Reshaping a minibinder against an FHA domain

The target is an FHA domain-containing protein from the Terrabacteria group: MDEKVTDEEPRLCGLEGEFAGSSFRLNEQGLSIGRDPLQCSLVFPLNVEEVSRKHCTLWFDESRRVFVLEDHDSSNGTFLQSGERLVPKKAYELQSGERFVLSGSRHWFEVRDARHI

The starting binder is an 81-residue minibinder: MRVFLLRPFDTERSKKALKVVIAKLDKGLDYYFNDPEVIDPKGNEYFNIIAIPVDPTIKEATVFAVDYDTKEATSRIMPLN

Backbone model:
């Protein structure tokens, strides 16, 4: 079967800050974000003190094709593009093209799923 | 060396990348491994494999960027404290 790569795996795109311009593929286990490389796969430098050791987790629900974002009781919060601060440990659903920010203003991300629904 | 995977390396590409990384590490140490897959701004794809010494007195991890296709690896030091 000849596969055309018009669909890409879901990914997290860095828009501003440490990871601007880079994208990270989500695998079946999602992606934890923070300063502690033992707990997180997307790892901020230690001197980025506004980001918690384990700040948030992003995962992709394959059956529903939505992203799920959860704040892990971060010190400075995780915020939707609306400005809403996530309630810790509560799942929030994001669609392709939606954005969130860590710690209020500098670490912007966008979620992308190239498959259109 | 004992190898502790913090995430599964369950594709053939990721397994080969991990083998490249292991070959470059100190065989007298034990490591945890963590990995996101990265696409840089120029569209290059690579594994970003973080090798973290189990020994807590070692305050540096090594981060390997392993090219998806060529398996060429570059590395940098990541401070742990």
């Amino acid at each position: 079967m000849d596969e055309k790569v018009t669909d890409e795996e879901p990914r997290l795109c860095g828009l501003e800050g440490e990871f601007a311009g880079s994208s990270f593929r989500l695998n079946e286990q999602g992606l934890s974000i923070g300063r502690d490389p033992l707990q997180c796969s997307l790892v901020f430098p230690l001197n980025v003190e506004e980001v918690s050791r384990k700040h948030c987790t992003l995962w992709f629900d394959e059956s529903r094709r939505v992203f799920v974002l959860e704040d892990h009781d971060s010190s400075n919060g995780t915020f939707l593009q609306s400005g809403e601060r996530l309630v810790p440990k509560k799942a929030y659903e994001l669609q392709s093209g939606e954005r969130f920010v860590l710690s209020g203003s500098r670490h912007w991300f966008e979620v992308r799923d190239a498959r259109h629904i | 060396m004992r190898v502790f995977l913090l995430r599964p390396f369950d594709t053939e590409r990721s397994k080969k990348a991990l083998k490249v990384v292991i070959a470059k590490l100190d065989k007298g140490l034990d490591y945890y491994f963590n990995d996101p897959e990265v696409i840089d701004p120029k569209g290059n794809e690579y594994f970003n494999i973080i090798a973290i010494p189990v020994d807590p007195t070692i305050k540096e991890a090594t981060v390997f960027a392993v090219d998806y296709d060529t398996k060429e690896a570059t590395s940098r030091i990541m401070p742990l404290n």

The site has three parts. A target strand running from G21 to R25 pairs with strand 2 of the binder through the backbones of binder E37 and I39. A polar target loop, N27 to G30, meets the binder loop around R7. A second target stretch, P37 to V43, offers hydrogen bonds to binder N34 and nonpolar side chains to the binder's sheet.

All structures and outcomes here come from computation, and none is measured in an experiment. Each design makes one or more swaps in the current lead, the best binder up to that point, and is judged against it.

1. With P8K, the binder's predicted hold on the target tightens. Proline in this binder loop rests against target Q29. Lysine keeps that contact and adds a hydrogen bond to Q29 through its backbone. Proline has no amide hydrogen and restricts the chain, so the benefit may come from freeing the backbone more than from adding charge. Although binder R7 and N34 lose their hydrogen bonds to target S41, this design becomes the current lead.

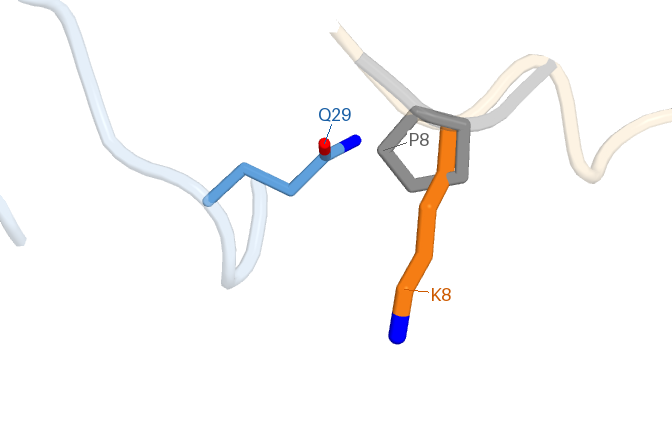
P8K beside target Q29, with the old side chain in gray, the new one in orange and the target in blue. The close-ups each come from a single predicted structure, whose polar contacts are dashed; the text follows the consensus of the predictions, so the two can differ.

2. The binder bearing V38L is predicted to engage the target less tightly than the current lead does. Valine in strand 2 lies against target F24, and leucine reaches target S22 as well, while binder P36 slips off F24. The longer side chain may sit poorly between the paired strands, and leucine favors a strand conformation less than valine does. Valine stays.

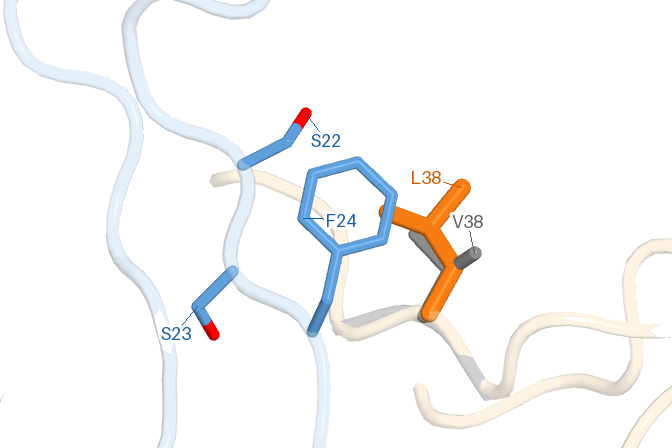
V38L with target S22, S23 and F24.

3. The R7Q+P41L variant's modelled engagement with the target fades sharply. In the lead, binder R7 hydrogen-bonds to target N27 and the backbone of target G30, while binder P41 sits against target G21. The variant cannot be placed reliably on the target, so its new contacts are unknown, and this design alone cannot divide the blame. Both swaps are dropped.

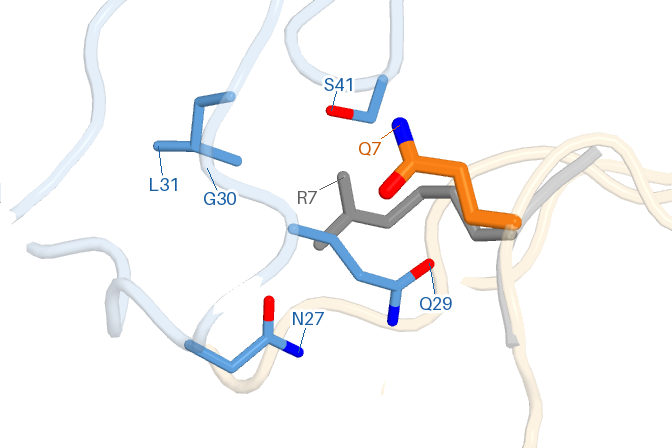
R7Q, laid onto the earlier design's pose, with target N27, Q29, G30, L31 and S41.

4. With R7F, the binder is expected to grip the target far worse. The phenyl ring cannot replace arginine's hydrogen bonds to target N27 and G30, and it only grazes target Q29 and S41. The backbone bonds from binder K8 to target Q29 and from binder E37 to target R25 also vanish, suggesting that arginine helps seat more than its own loop. The lead keeps R7.

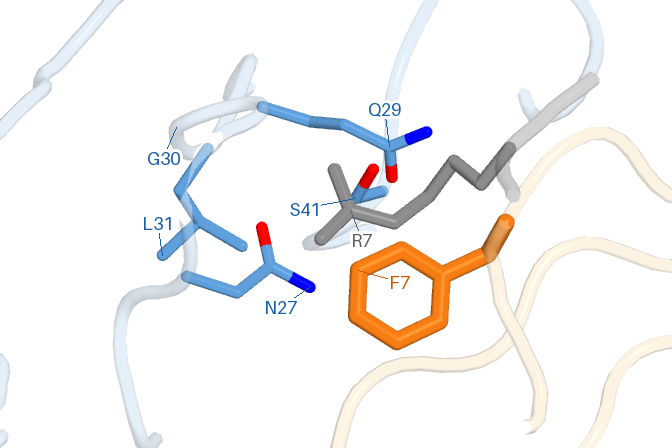
R7F among target N27, Q29, G30, L31 and S41.

5. The next swap is P41I, and the predicted outcome is a steep decline in binding. Proline lies just beyond strand 2, against target G21, whereas the isoleucine variant has no dependable bound arrangement to inspect. Proline's compact, rigid ring may shape this loop and fit closely against a glycine, which has no side chain. The swap is discarded.

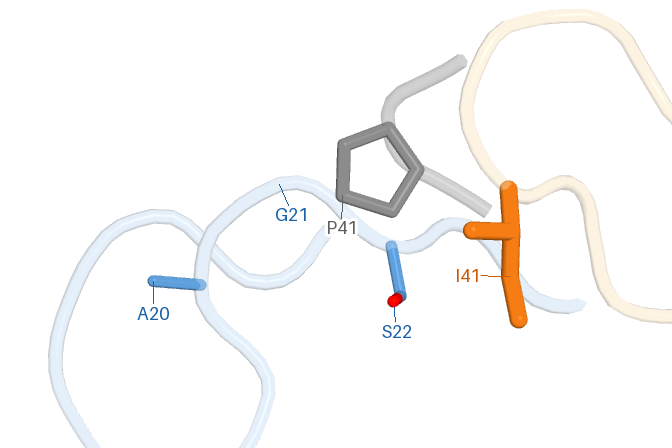
P41I, superimposed on the earlier design's pose, with target A20, G21 and S22.

6. With D35W, the computed hold on the target tightens greatly. Aspartate in strand 2 only brushes target S41, and tryptophan makes similarly light contact with target N27, Q29 and S41. Packing is actually lost between binder R7 and target S41, and between binder P36 and target F24. These contacts do not explain so large a gain, although the broad ring might shelter the neighboring polar interactions. This design, carrying P8K+D35W, becomes the current lead.

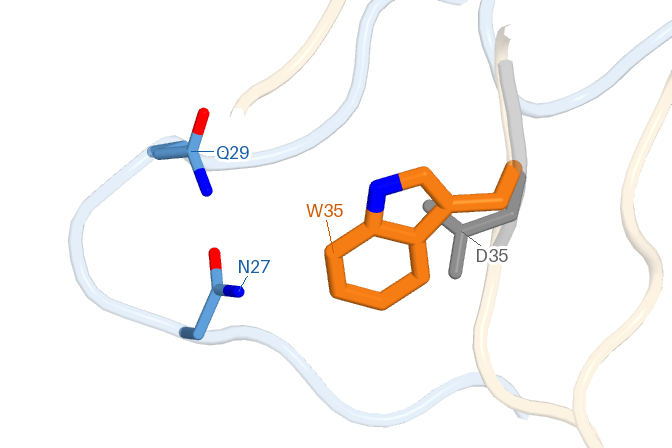
D35W near target N27 and Q29.

7. The binder bearing D10K is predicted to engage the target about as tightly as the current lead does. Aspartate in this loop hydrogen-bonds to target Q29 but lies near the like charge of target E28. Lysine forms a salt bridge with E28 and gives up the hydrogen bond, while binder K8 stops packing against target Q29. The gains and losses plausibly cancel, and D10 stays.

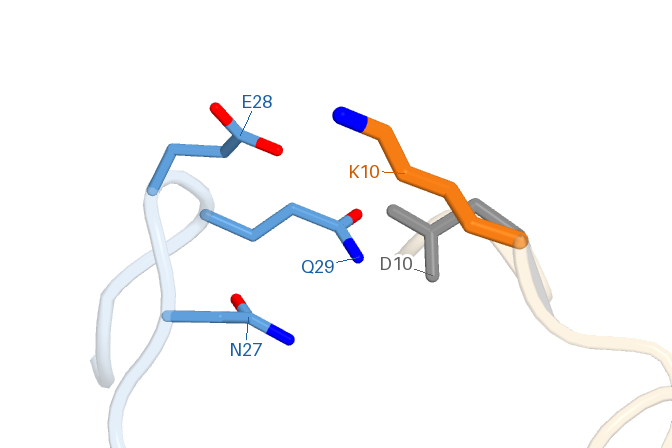
D10K with target N27, E28 and Q29.

8. The R7N variant's predicted engagement falls off steeply. Asparagine still hydrogen-bonds to target N27, but the shorter side chain loses the bond to the target G30 backbone, and binder K8 loses its backbone bond to target Q29. A polar contact with N27 therefore seems insufficient, and reaching G30 may matter more. The lead is unchanged.

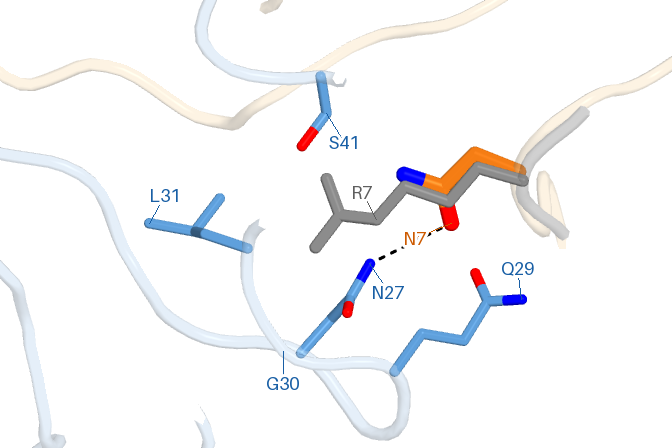
R7N with target N27, Q29, G30, L31 and S41.

9. With M1R+W35L, the modelled binder grips the target far worse. Binder position 1 has no lasting target contact as either residue. Leucine at 35 loses tryptophan's light contacts with target N27, Q29 and S41, while binder R7 regains its packing and hydrogen bond with S41. Removal of the ring is the likelier cause, given design 6, but the two swaps are not separated. Neither is kept.

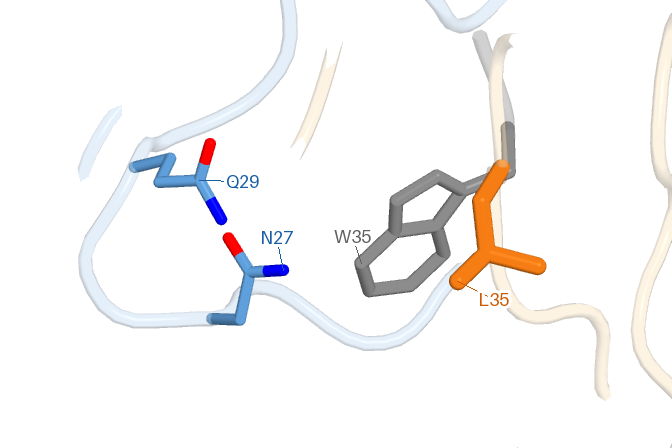
W35L near target N27 and Q29.

10. The swaps P41S+I52F are made together, and the computed outcome is a large decline in binding. Serine stays against target G21 and adds a backbone-to-backbone hydrogen bond with it. Phenylalanine in strand 3 covers target P37 and L38 as isoleucine does, but neighboring binder I50 loses contact with P37. A loosened loop, a crowding ring or both could be responsible, and both swaps are set aside.

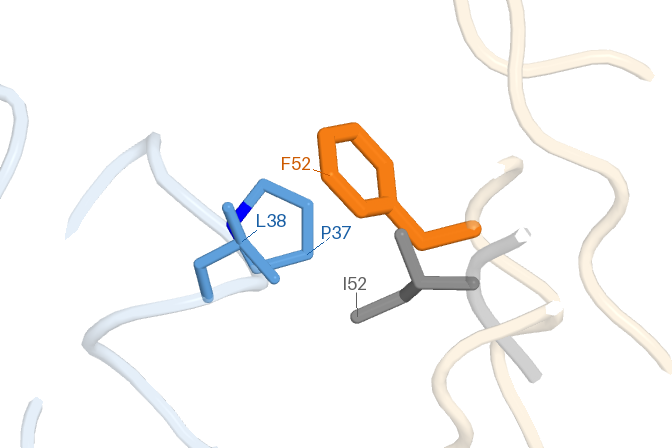
I52F against target P37 and L38.

11. With R7K, the predicted hold on the target loosens. Lysine keeps the positive charge and the hydrogen bond to the target G30 backbone, and it lies along target Q29, but it loses the bond to target N27. The penalty is smaller than with phenylalanine or asparagine, consistent with a preference for a long hydrogen-bond donor. Arginine, whose flat guanidinium group offers more ways to bond, is retained.

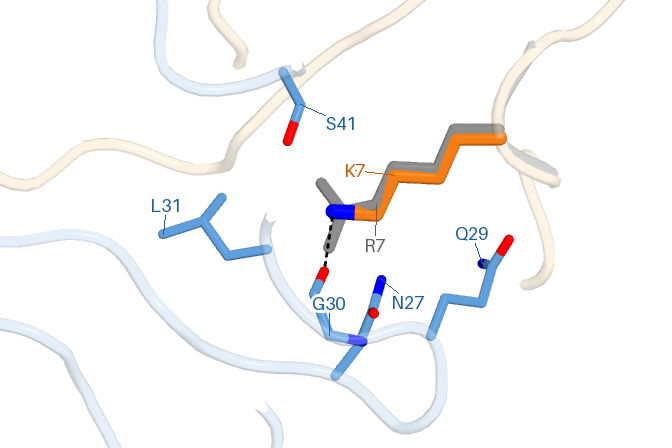
R7K among target N27, Q29, G30, L31 and S41.

12. The binder bearing W35M+I39E is expected to engage the target far less tightly than the current lead does. Methionine keeps only a glancing contact with target S41. Glutamate preserves the backbone pairing with target S23 and forms a salt bridge with target R11, but loses isoleucine's packing against target S23 and R25. Binder K8 also gains a salt bridge, with target E28. Such charge pairs may not repay the loss of the ring or the nonpolar packing, though neither swap is tested alone. The lead stands.

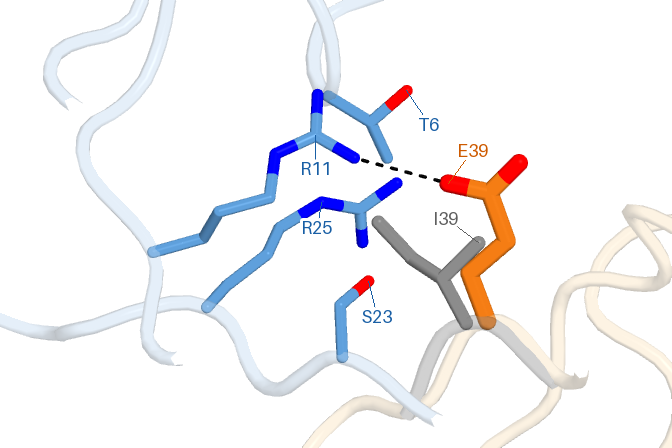
I39E with target T6, R11, S23 and R25.

13. The R13N+P36A variant's modelled engagement with the target intensifies. Binder position 13, in helix 1, makes no persistent target contact before or after. In strand 2, proline's packing against target S41 gives way to alanine's light contact with target F24, L31 and S41. Binder N34 and the W35 backbone now hydrogen-bond to target S41, and binder D10 bonds to target N27 as binder R7 lets go of it. Removing proline may let the strand settle, but a contribution from R13N cannot be excluded. Both swaps enter the current lead.

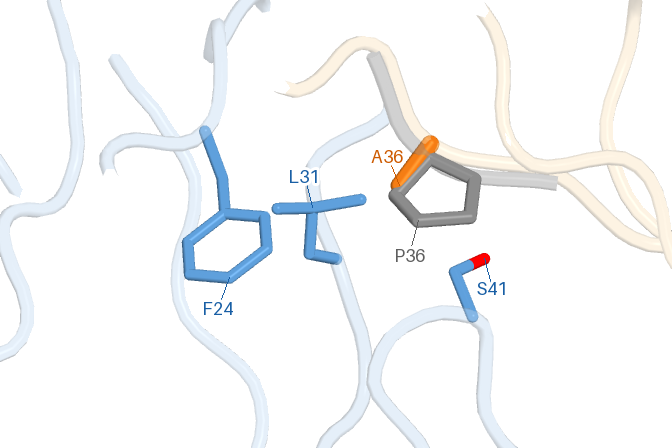
P36A with target F24, L31 and S41.

14. With D10N, the binder is predicted to grip the target about the same. Aspartate's hydrogen bonds to target N27 and Q29 dwindle to faint contacts with asparagine. Together with design 7, this suggests that the bonds made here bring little net benefit, perhaps because water serves these polar groups equally well. The lead keeps D10.

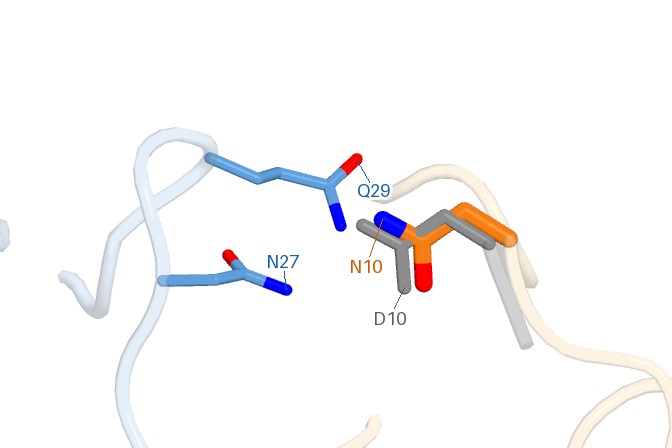
D10N beside target N27 and Q29.

15. The binder receives R7W, and the expected outcome is a large decline in binding. Arginine lies against target Q29 and L31 and bonds to the target G30 backbone. Tryptophan spreads over target Q29, Q39, C40 and S41 but misses that bond. Binder D10 also loses its hydrogen bonds to target N27 and Q29, as does binder N34 to target S41. Broader packing apparently cannot replace this polar network, and the swap is dropped.

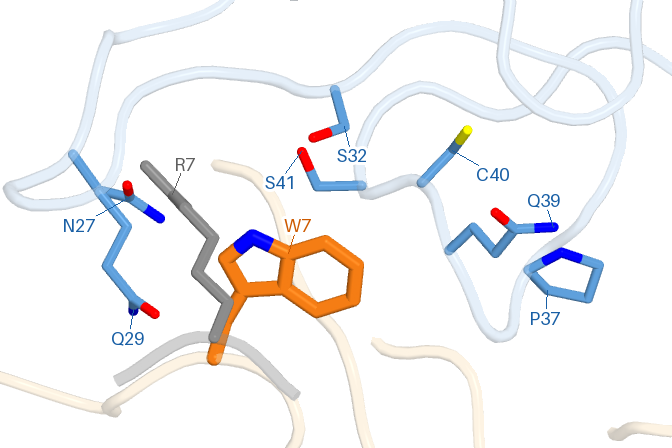
R7W with target N27, Q29, S32, P37, Q39, C40 and S41.

16. With L80I, the computed hold on the target is essentially unchanged. Either isomer, in the loop near the binder's C-terminus, rests against target P37. This contact seems indifferent to where the nonpolar side chain branches, and leucine stays.

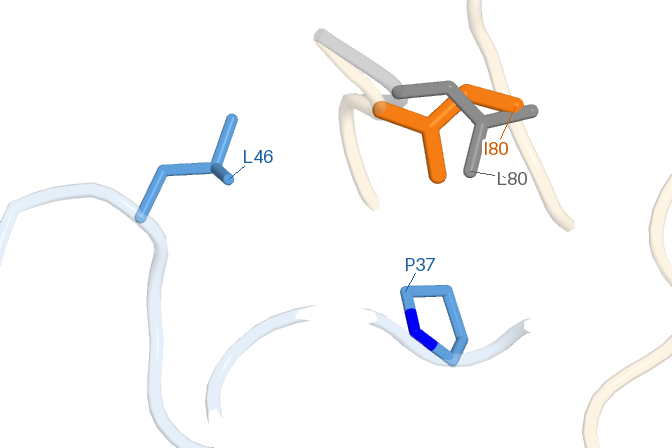
L80I near target P37 and L46.

17. The binder bearing V38T is predicted to engage the target about as tightly as the current lead does. Threonine has nearly the shape of valine and keeps the contact with target F24. Set beside the decline with leucine, this suggests that a small, beta-branched shape matters more here than being wholly nonpolar. Valine is retained.

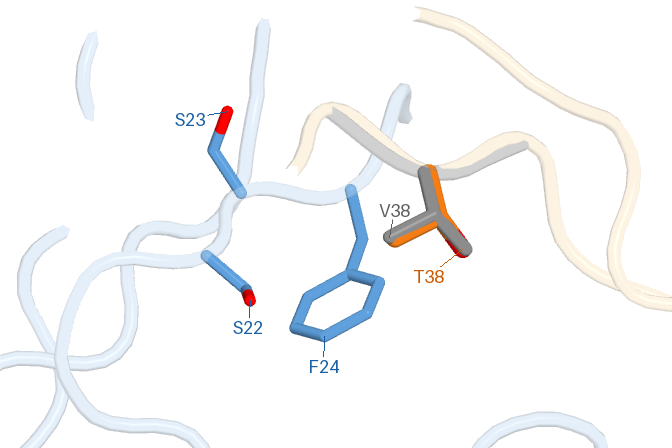
V38T with target S22, S23 and F24.

The best binder overall is design 13, which carries P8K+R13N+D35W+P36A and is predicted to bind far better than the starting binder, with a confidently modelled interface.

Its sequence is: MRVFLLRKFDTENSKKALKVVIAKLDKGLDYYFNWAEVIDPKGNEYFNIIAIPVDPTIKEATVFAVDYDTKEATSRIMPLN

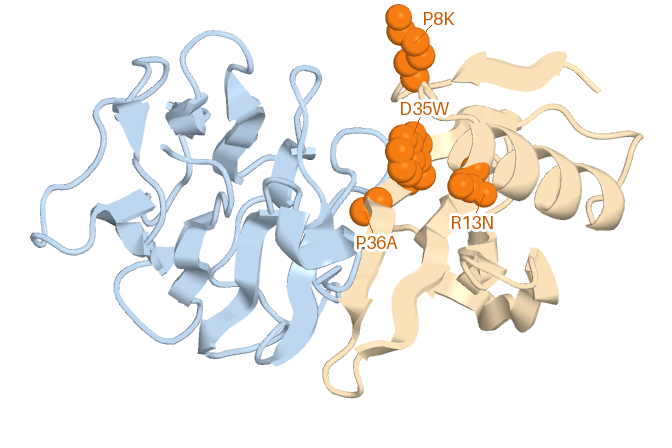
The final complex, with the target in pale blue, the binder in pale orange and the side chains changed by P8K+R13N+D35W+P36A as orange spheres.

Along the target strand, the predictions favor a binder whose E37 and I39 backbones pair with target R25 and S23, with binder E37 and E45 forming salt bridges to R25. Binder position 38 suits a small, beta-branched residue against target F24, and position 41 suits proline against target G21. Every design that replaces this proline fares far worse, though only P41I does so alone.

At the polar target loop, the predictions favor arginine at binder position 7, reaching the target G30 backbone, and lysine over proline at position 8, whose backbone bonds to target Q29. Tryptophan is strongly favored at binder position 35 despite its light contacts. Alanine at 36, tested only together with R13N, accompanies added hydrogen bonding from binder N34 and W35 to target S41. Binder position 10 tolerates aspartate, asparagine or lysine.

The target's nonpolar patch of P37, L38 and V43 stays covered by binder L6, Y32, I50, I52, M78 and L80. Most of these are never varied, and isoleucine serves equally well at 80. The predictions argue against short or aromatic residues at binder position 7, leucine at 38, and giving up binder W35 or P41, even in a design that gains a salt bridge or hydrogen bond.